# Substitutions in a minibinder against an HxlR-type helix-turn-helix protein

Target, an HTH hxlR-type domain-containing protein: MVNFTVKGNNYNCYIAFTLELISGKWKTLILWYLIDGKKRFGELQKLMPLCSQRMLTRQLRELERDGIIVRKIYKQIPPKVEYSLSQQGETLTPMLKFACDWGTKRADRMNGKIDNKKPTTPQIFLES

Starting design, a 70-residue minibinder: GEEVRDTFGFLDRRASDVDYADPALKARVERLLDLADFLAQQGRDDEARRVLRVAERGIREAEEDDRRRA

The site on the target was largely helical and rich in positive charge, supplied by Arg40, Lys46, Arg54, Arg58, Arg61 and Arg71. It also offered polar groups at Ser52, Gln53 and Thr57, and nonpolar surface at Phe41, Leu50, Pro79 and Val81. The binder met it with its first two helices.

All structures and binding effects described here were predicted by computation, and none was measured in a laboratory. Each step was made on and compared with the working design, the best variant up to that point, beginning with the starting design.

## Step 1: arginine 13 to glutamate, aspartate 34 to glycine

Changing arginine 13 to glutamate and aspartate 34 to glycine gave a much poorer predicted binder. Binder Arg13 had paired with target Glu64, and binder Asp34 with target Arg54, but the variant could not be placed reliably. Glycine removed a charge and may have loosened the second helix, although the effects of the two substitutions were not separated.

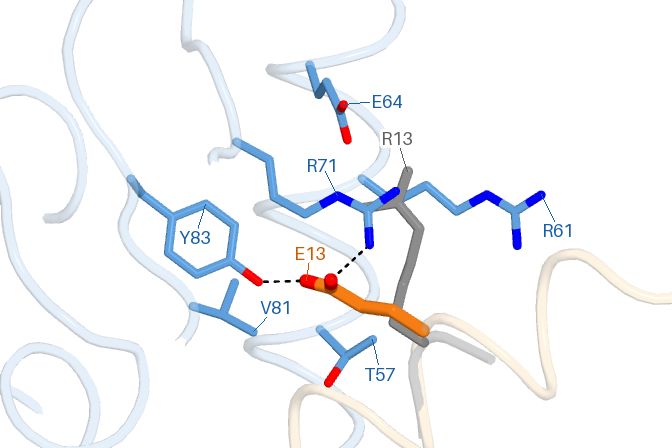
Arginine 13 (gray, old) to glutamate (orange, new), with target Arg61, Glu64 and Arg71 in blue. The close-ups each come from a single predicted structure, whose polar contacts are dashed; the text goes by what most predictions agree on, which may be fewer bonds.

## Step 2: aspartate 6 to tryptophan

With aspartate 6 changed to tryptophan, the design was a far poorer predicted binder. The aspartate had formed a salt bridge with target Arg40 and a hydrogen bond to the backbone of target Gly42. No dependable pose emerged, probably because a bulky, neutral ring could replace neither interaction.

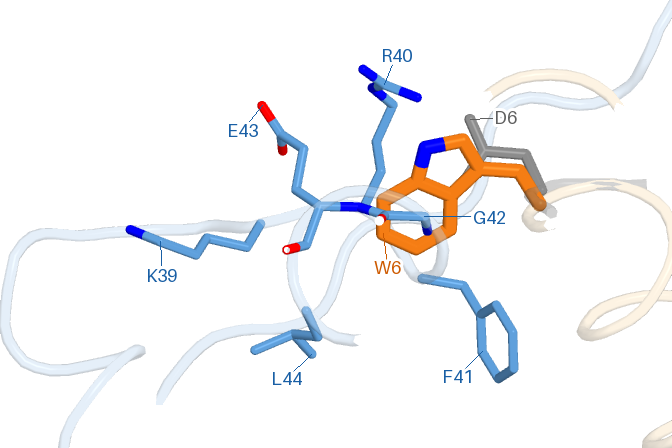
Aspartate 6 to tryptophan, overlaid on the earlier pose beside target Arg40 and Gly42.

## Step 3: glycine 9 to serine

Glycine 9 to serine made a poorer predicted binder. The glycine had only grazed target Phe41 and Thr57, and the variant's placement was uncertain. The first helix may have approached the target too closely here to admit even a small side chain.

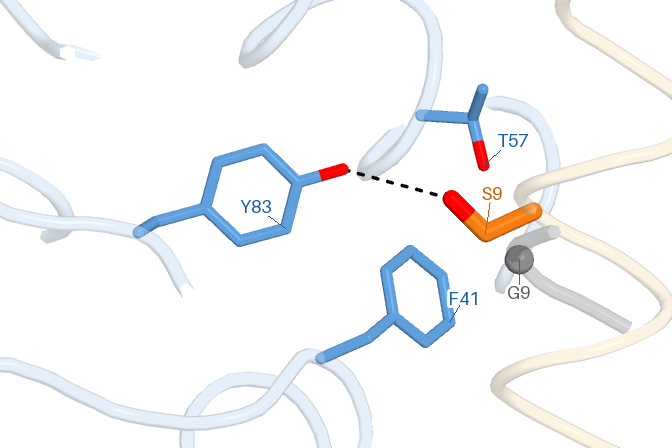
Glycine 9 to serine, with target Phe41, Thr57 and Tyr83.

## Step 4: phenylalanine 10 to serine

A much poorer predicted binder resulted from changing phenylalanine 10 to serine. The ring had rested against target Pro79 and Val81, and without it no convincing complex was obtained. Small, polar serine presumably left this nonpolar patch uncovered.

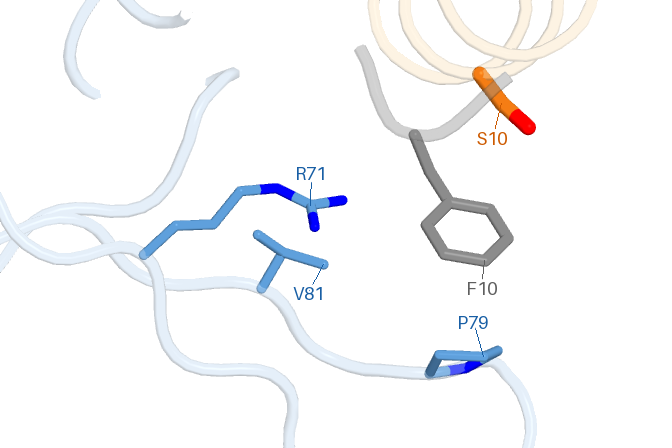
Phenylalanine 10 to serine, with target Arg71, Pro79 and Val81.

## Step 5: arginine 5 to histidine, arginine 13 to aspartate

Arginine 5 to histidine with arginine 13 to aspartate yielded a comparable predicted binder, and the pair was not adopted. Binder Arg5 had hydrogen-bonded to target Gln45, whereas histidine still touched that residue but bonded to target Gln53. Binder Arg13 had paired with target Glu64 while lying near the target's like-charged Arg61 and Arg71; aspartate formed salt bridges with those arginines instead.

Elsewhere, binder Asp37 gained a hydrogen bond to the backbone of target Gln53, while the backbone of binder Ser16 lost its bond to target Arg61. Gains and losses may have roughly cancelled.

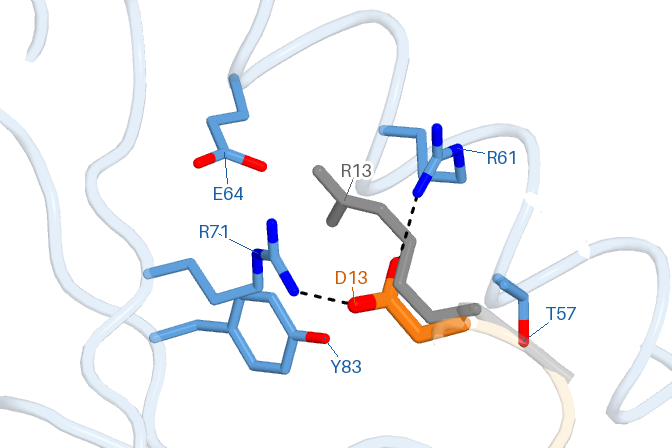
Arginine 13 to aspartate, with target Arg61, Glu64 and Arg71.

## Step 6: arginine 13 to glycine

The substitution of arginine 13 to glycine left a poorer predicted binder. Its position on the target was unresolved. Arginine and aspartate had each found an oppositely charged partner and leaned on target Arg71, so the likely cost was having no side chain for either role, perhaps compounded by a more flexible helix.

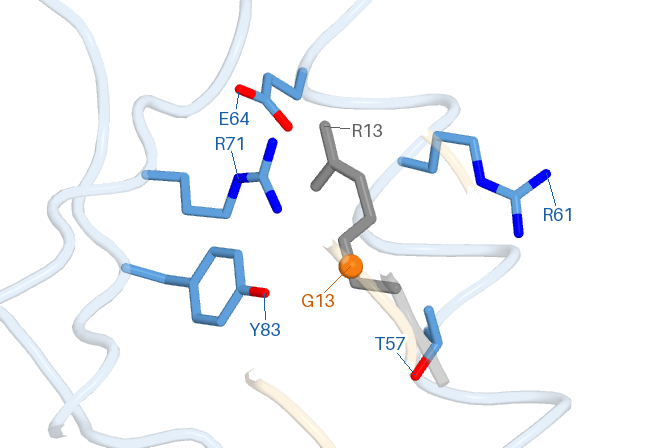
Arginine 13 to glycine, with target Arg61, Glu64 and Arg71.

## Step 7: aspartate 6 to proline, aspartate 17 to asparagine

Together, aspartate 6 to proline and aspartate 17 to asparagine produced a far poorer predicted binder. The aspartates had formed salt bridges with target Arg40 and Arg61, respectively, and no trustworthy pose remained. Both replacements were neutral, and proline, which lacks a backbone amide hydrogen, may also have distorted the first helix.

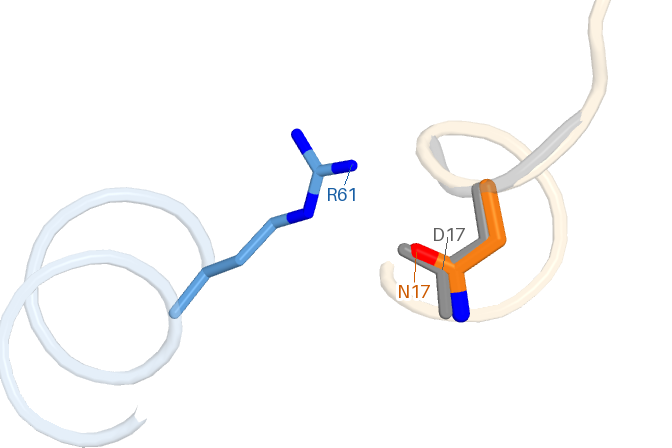
Aspartate 17 to asparagine, overlaid on the earlier pose beside target Arg61.

## Step 8: aspartate 37 to leucine

The variant carrying aspartate 37 to leucine was a much poorer predicted binder. The aspartate had lain against target Gln53 and hydrogen-bonded to it. Leucine's contacts could not be assigned, but its similarly branched shape suggested that the missing polarity or charge was responsible.

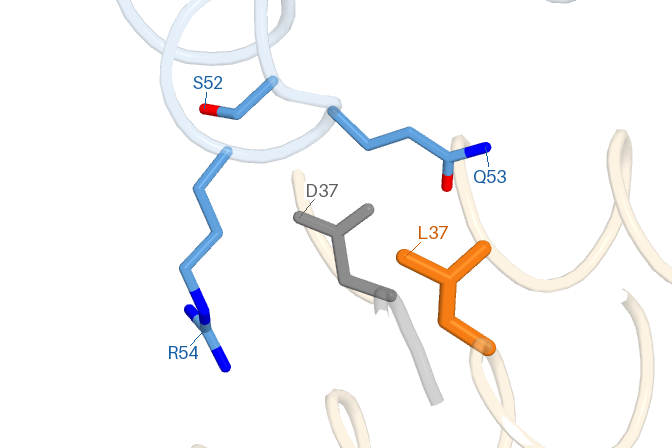
Aspartate 37 to leucine, with target Ser52, Gln53 and Arg54.

## Step 9: phenylalanine 8 to tyrosine, aspartate 37 to glutamate

Combining phenylalanine 8 to tyrosine with aspartate 37 to glutamate gave a poorer predicted binder. Binder Phe8 had nestled among target Phe41, Gln53 and Arg54, and binder Asp37 had bonded to the same glutamine. The variant had no well-defined pose. Both substitutions were conservative, but the added hydroxyl or the longer acid may have disturbed a close fit.

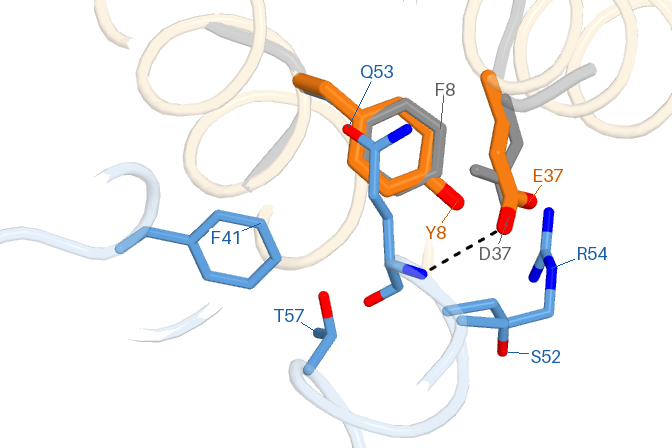
Phenylalanine 8 to tyrosine and aspartate 37 to glutamate, with target Phe41, Gln53 and Arg54.

## Step 10: aspartate 17 to tryptophan, aspartate 37 to histidine

A far poorer predicted binder came from aspartate 17 to tryptophan plus aspartate 37 to histidine. Rings replaced the acids that had engaged target Arg61 and Gln53, and the complex could not be modelled with confidence. Added bulk or reduced negative charge against this basic surface could have contributed.

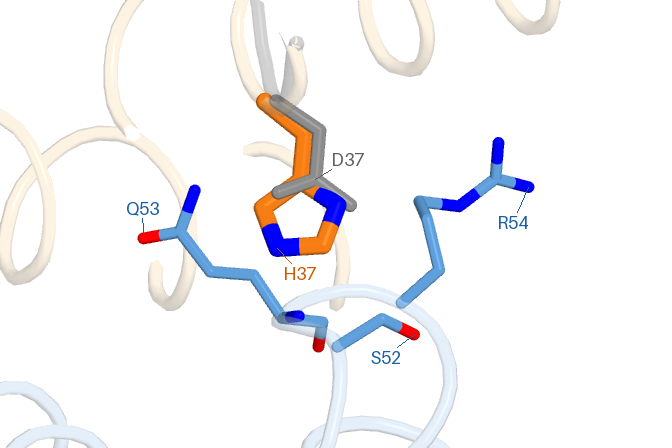
Aspartate 37 to histidine, overlaid on the earlier pose beside target Ser52, Gln53 and Arg54.

## Step 11: alanine 40 to leucine

Alanine 40 to leucine made a much better predicted binder, which became the working design. Alanine had scarcely reached target Gln53, whereas leucine packed against it, probably filling spare room beside the second helix. Binder Gln41 gained a hydrogen bond to that target glutamine, and the bond from binder Asp37 moved to its backbone. At target Gly42, contact passed from binder Arg5 to binder Glu2.

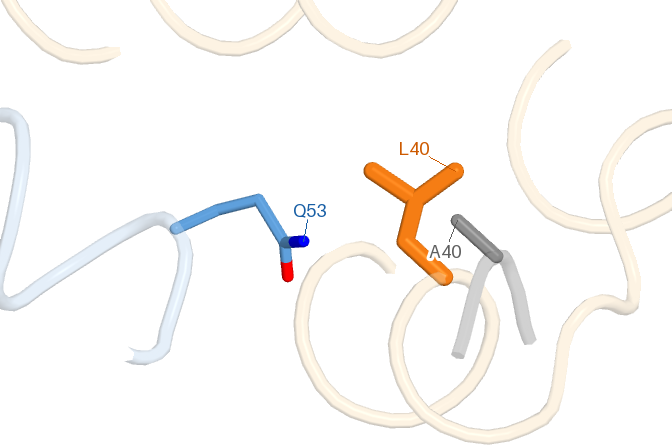
Alanine 40 to leucine, with target Gln53.

## Step 12: glutamate 2 to glutamine, phenylalanine 8 to histidine

Changing glutamate 2 to glutamine and phenylalanine 8 to histidine gave a much poorer predicted binder than the new working design. No reliable pose was found. Glutamine lacked the charge that had paired binder Glu2 with target Arg40, and the smaller, more polar histidine may have fitted less well against target Phe41, Gln53 and Arg54.

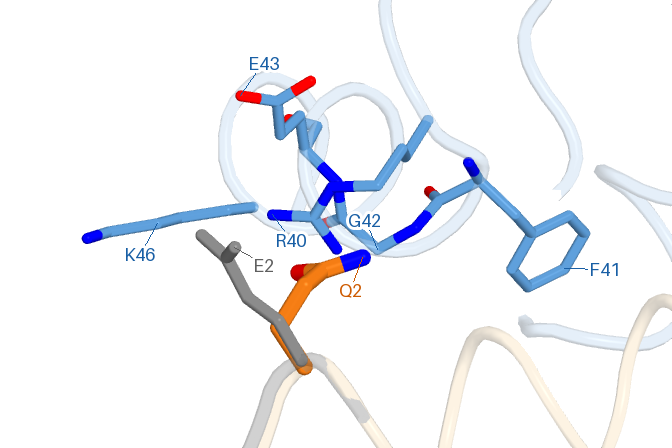
Glutamate 2 to glutamine, overlaid on the earlier pose beside target Arg40, Glu43 and Lys46.

## Step 13: phenylalanine 8 to glutamine, glutamine 41 to lysine

With phenylalanine 8 changed to glutamine and glutamine 41 to lysine, the design was a far poorer predicted binder. Binder Gln8 still touched target Phe41 but no longer met target Gln53 or Arg54. Binder Gln41 had contacted target Ser52 and bonded to target Gln53, whereas lysine merely brushed target Gln45 and Pro49. Contacts also rearranged along the first helix. A looser hold around target Gln53, to which both substitutions contributed, was a plausible cause.

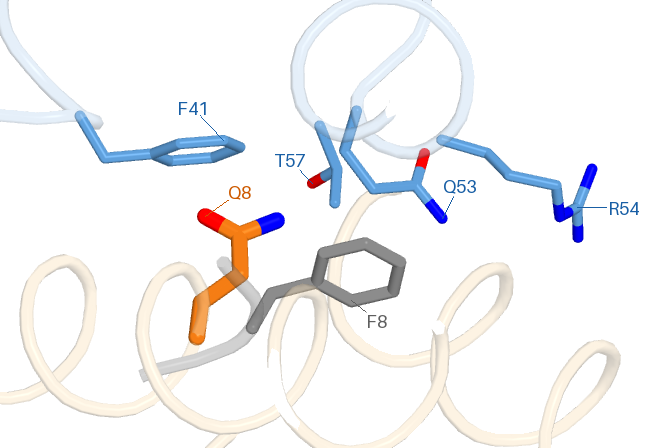
Phenylalanine 8 to glutamine, with target Phe41, Gln53 and Arg54.

## Step 14: aspartate 6 to serine

Aspartate 6 to serine yielded a much poorer predicted binder. The acid had engaged target Arg40 and the backbone of target Gly42, and the variant could not be positioned with any certainty. Because small serine fared badly, as bulky tryptophan had, loss of the carboxylate seemed a better explanation than size.

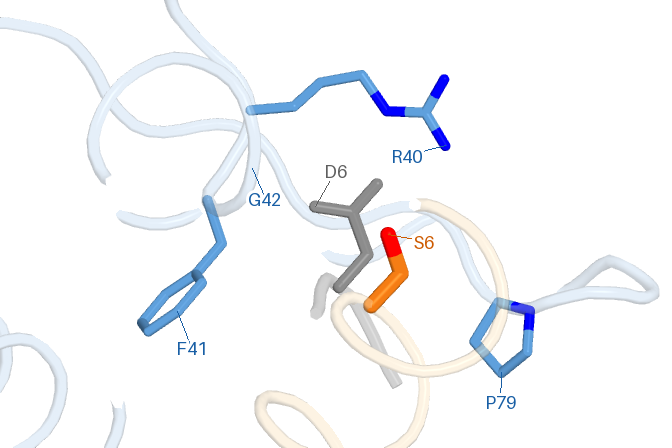
Aspartate 6 to serine, with target Arg40, Phe41 and Gly42.

## Step 15: arginine 13 to lysine, serine 16 to alanine

Pairing arginine 13 to lysine with serine 16 to alanine produced a poorer predicted binder. Lysine kept the salt bridge to target Glu64 and lay against target Arg71 and Ile73, but no longer touched target Arg61. Alanine lost serine's hydrogen bond to that same arginine and made no lasting contact. The pose shifted, and binder Arg5 bonded to target Gln53 instead of Gln45. Reduced contact with target Arg61 may have accounted for the decline.

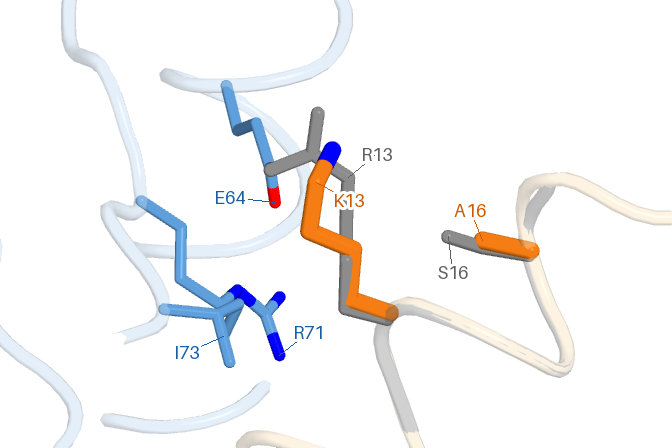
Arginine 13 to lysine and serine 16 to alanine, with the old binder overlaid on the new pose beside target Glu64, Arg71 and Ile73.

## Step 16: glutamine 41 to methionine, aspartate 66 to glutamine

Glutamine 41 to methionine with aspartate 66 to glutamine gave a better predicted binder, and both entered the working design. Methionine retained contact with target Ser52 but gave up the hydrogen bond to target Gln53. Binder position 66, in the third helix, had no persistent target contact before or after. The contacts therefore did not explain the gain.

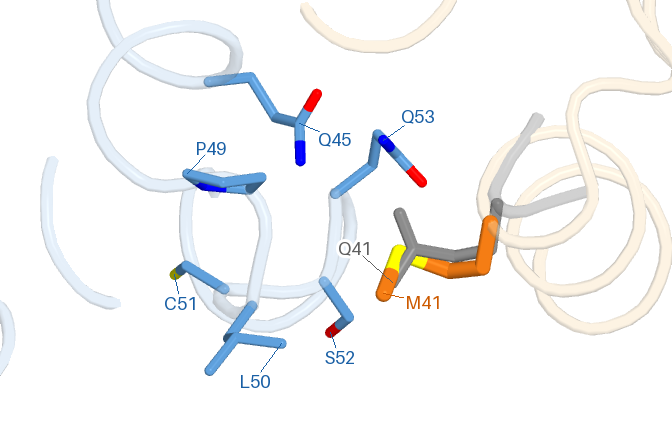
Glutamine 41 to methionine, with target Leu50, Ser52 and Gln53.

## Step 17: phenylalanine 8 to tyrosine, leucine 33 to proline

The variant combining phenylalanine 8 to tyrosine and leucine 33 to proline was a far poorer predicted binder. Both original side chains had pressed against target Arg54, and no credible complex remained. Proline probably disrupted the second helix, though the tyrosine, also present in step 9, may have shared responsibility.

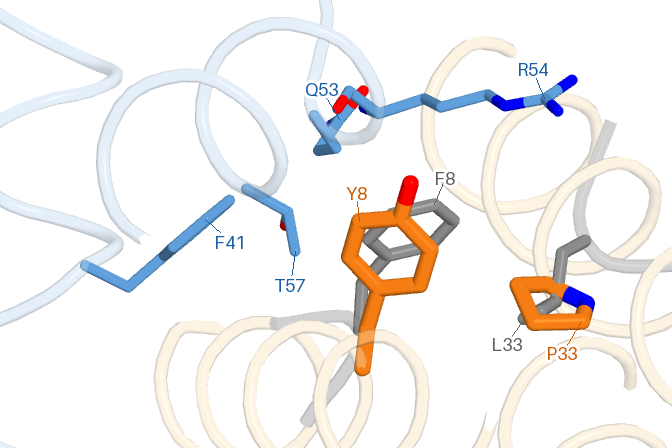
Phenylalanine 8 to tyrosine and leucine 33 to proline, with target Phe41, Gln53 and Arg54.

## Step 18: serine 16 to methionine, phenylalanine 38 to arginine

Changing serine 16 to methionine and phenylalanine 38 to arginine made a better predicted binder, and both were kept. By this stage the serine only skimmed target Arg61, whereas methionine packed against target Arg58 and Arg61. Binder position 38 made no consistent contact in either form, while binder Asp37 gained a hydrogen bond to target Ser52. Flexible methionine may have suited the arginines' hydrocarbon stems, but its effect was not isolated.

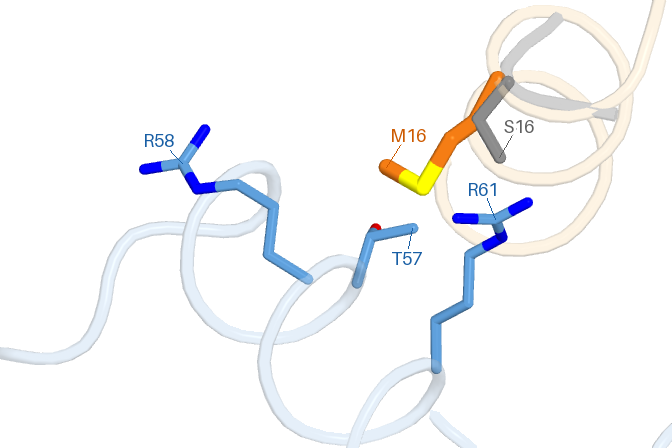
Serine 16 to methionine, with target Thr57, Arg58 and Arg61.

## The final design and the target's preferences

The best design overall came from step 18: GEEVRDTFGFLDRRAMDVDYADPALKARVERLLDLADRLLMQGRDDEARRVLRVAERGIREAEEDQRRRA

It carried Met16, Arg38, Leu40, Met41 and Gln66, and was a much better predicted binder than the starting design, with a confidently modelled interface.

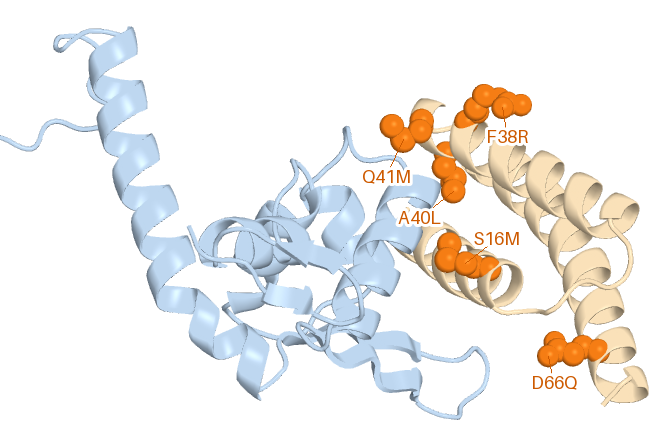
The final complex, with the target pale blue, the binder pale orange and side chains that differ from the start as orange spheres.

The predictions favored acids facing the target's arginines: binder Glu2 and Asp6 at target Arg40, binder Asp12, Glu30 and Asp34 at target Arg54, and binder Asp17 at target Arg61. Of these, only Asp6 was tested alone. They also favored aspartate at binder position 37, which hydrogen-bonded to target Ser52 and the neighbouring backbone.

For packing, they favored binder Phe10 on target Pro79 and Val81, binder Leu40 on target Gln53, and glycine at binder position 9, each supported by a single substitution. Paired substitutions gave less direct support to binder Phe8 and Leu33 against target Arg54, binder Met16 against target Arg58 and Arg61, and binder Met41 against target Leu50 and Ser52. Binder position 13 accepted arginine or, alongside His5, aspartate, both of which reached target Arg61.

The predictions weighed against neutralizing the interface acids, replacing the interface phenylalanines with more polar residues, and introducing proline or glycine at contact positions in the helices.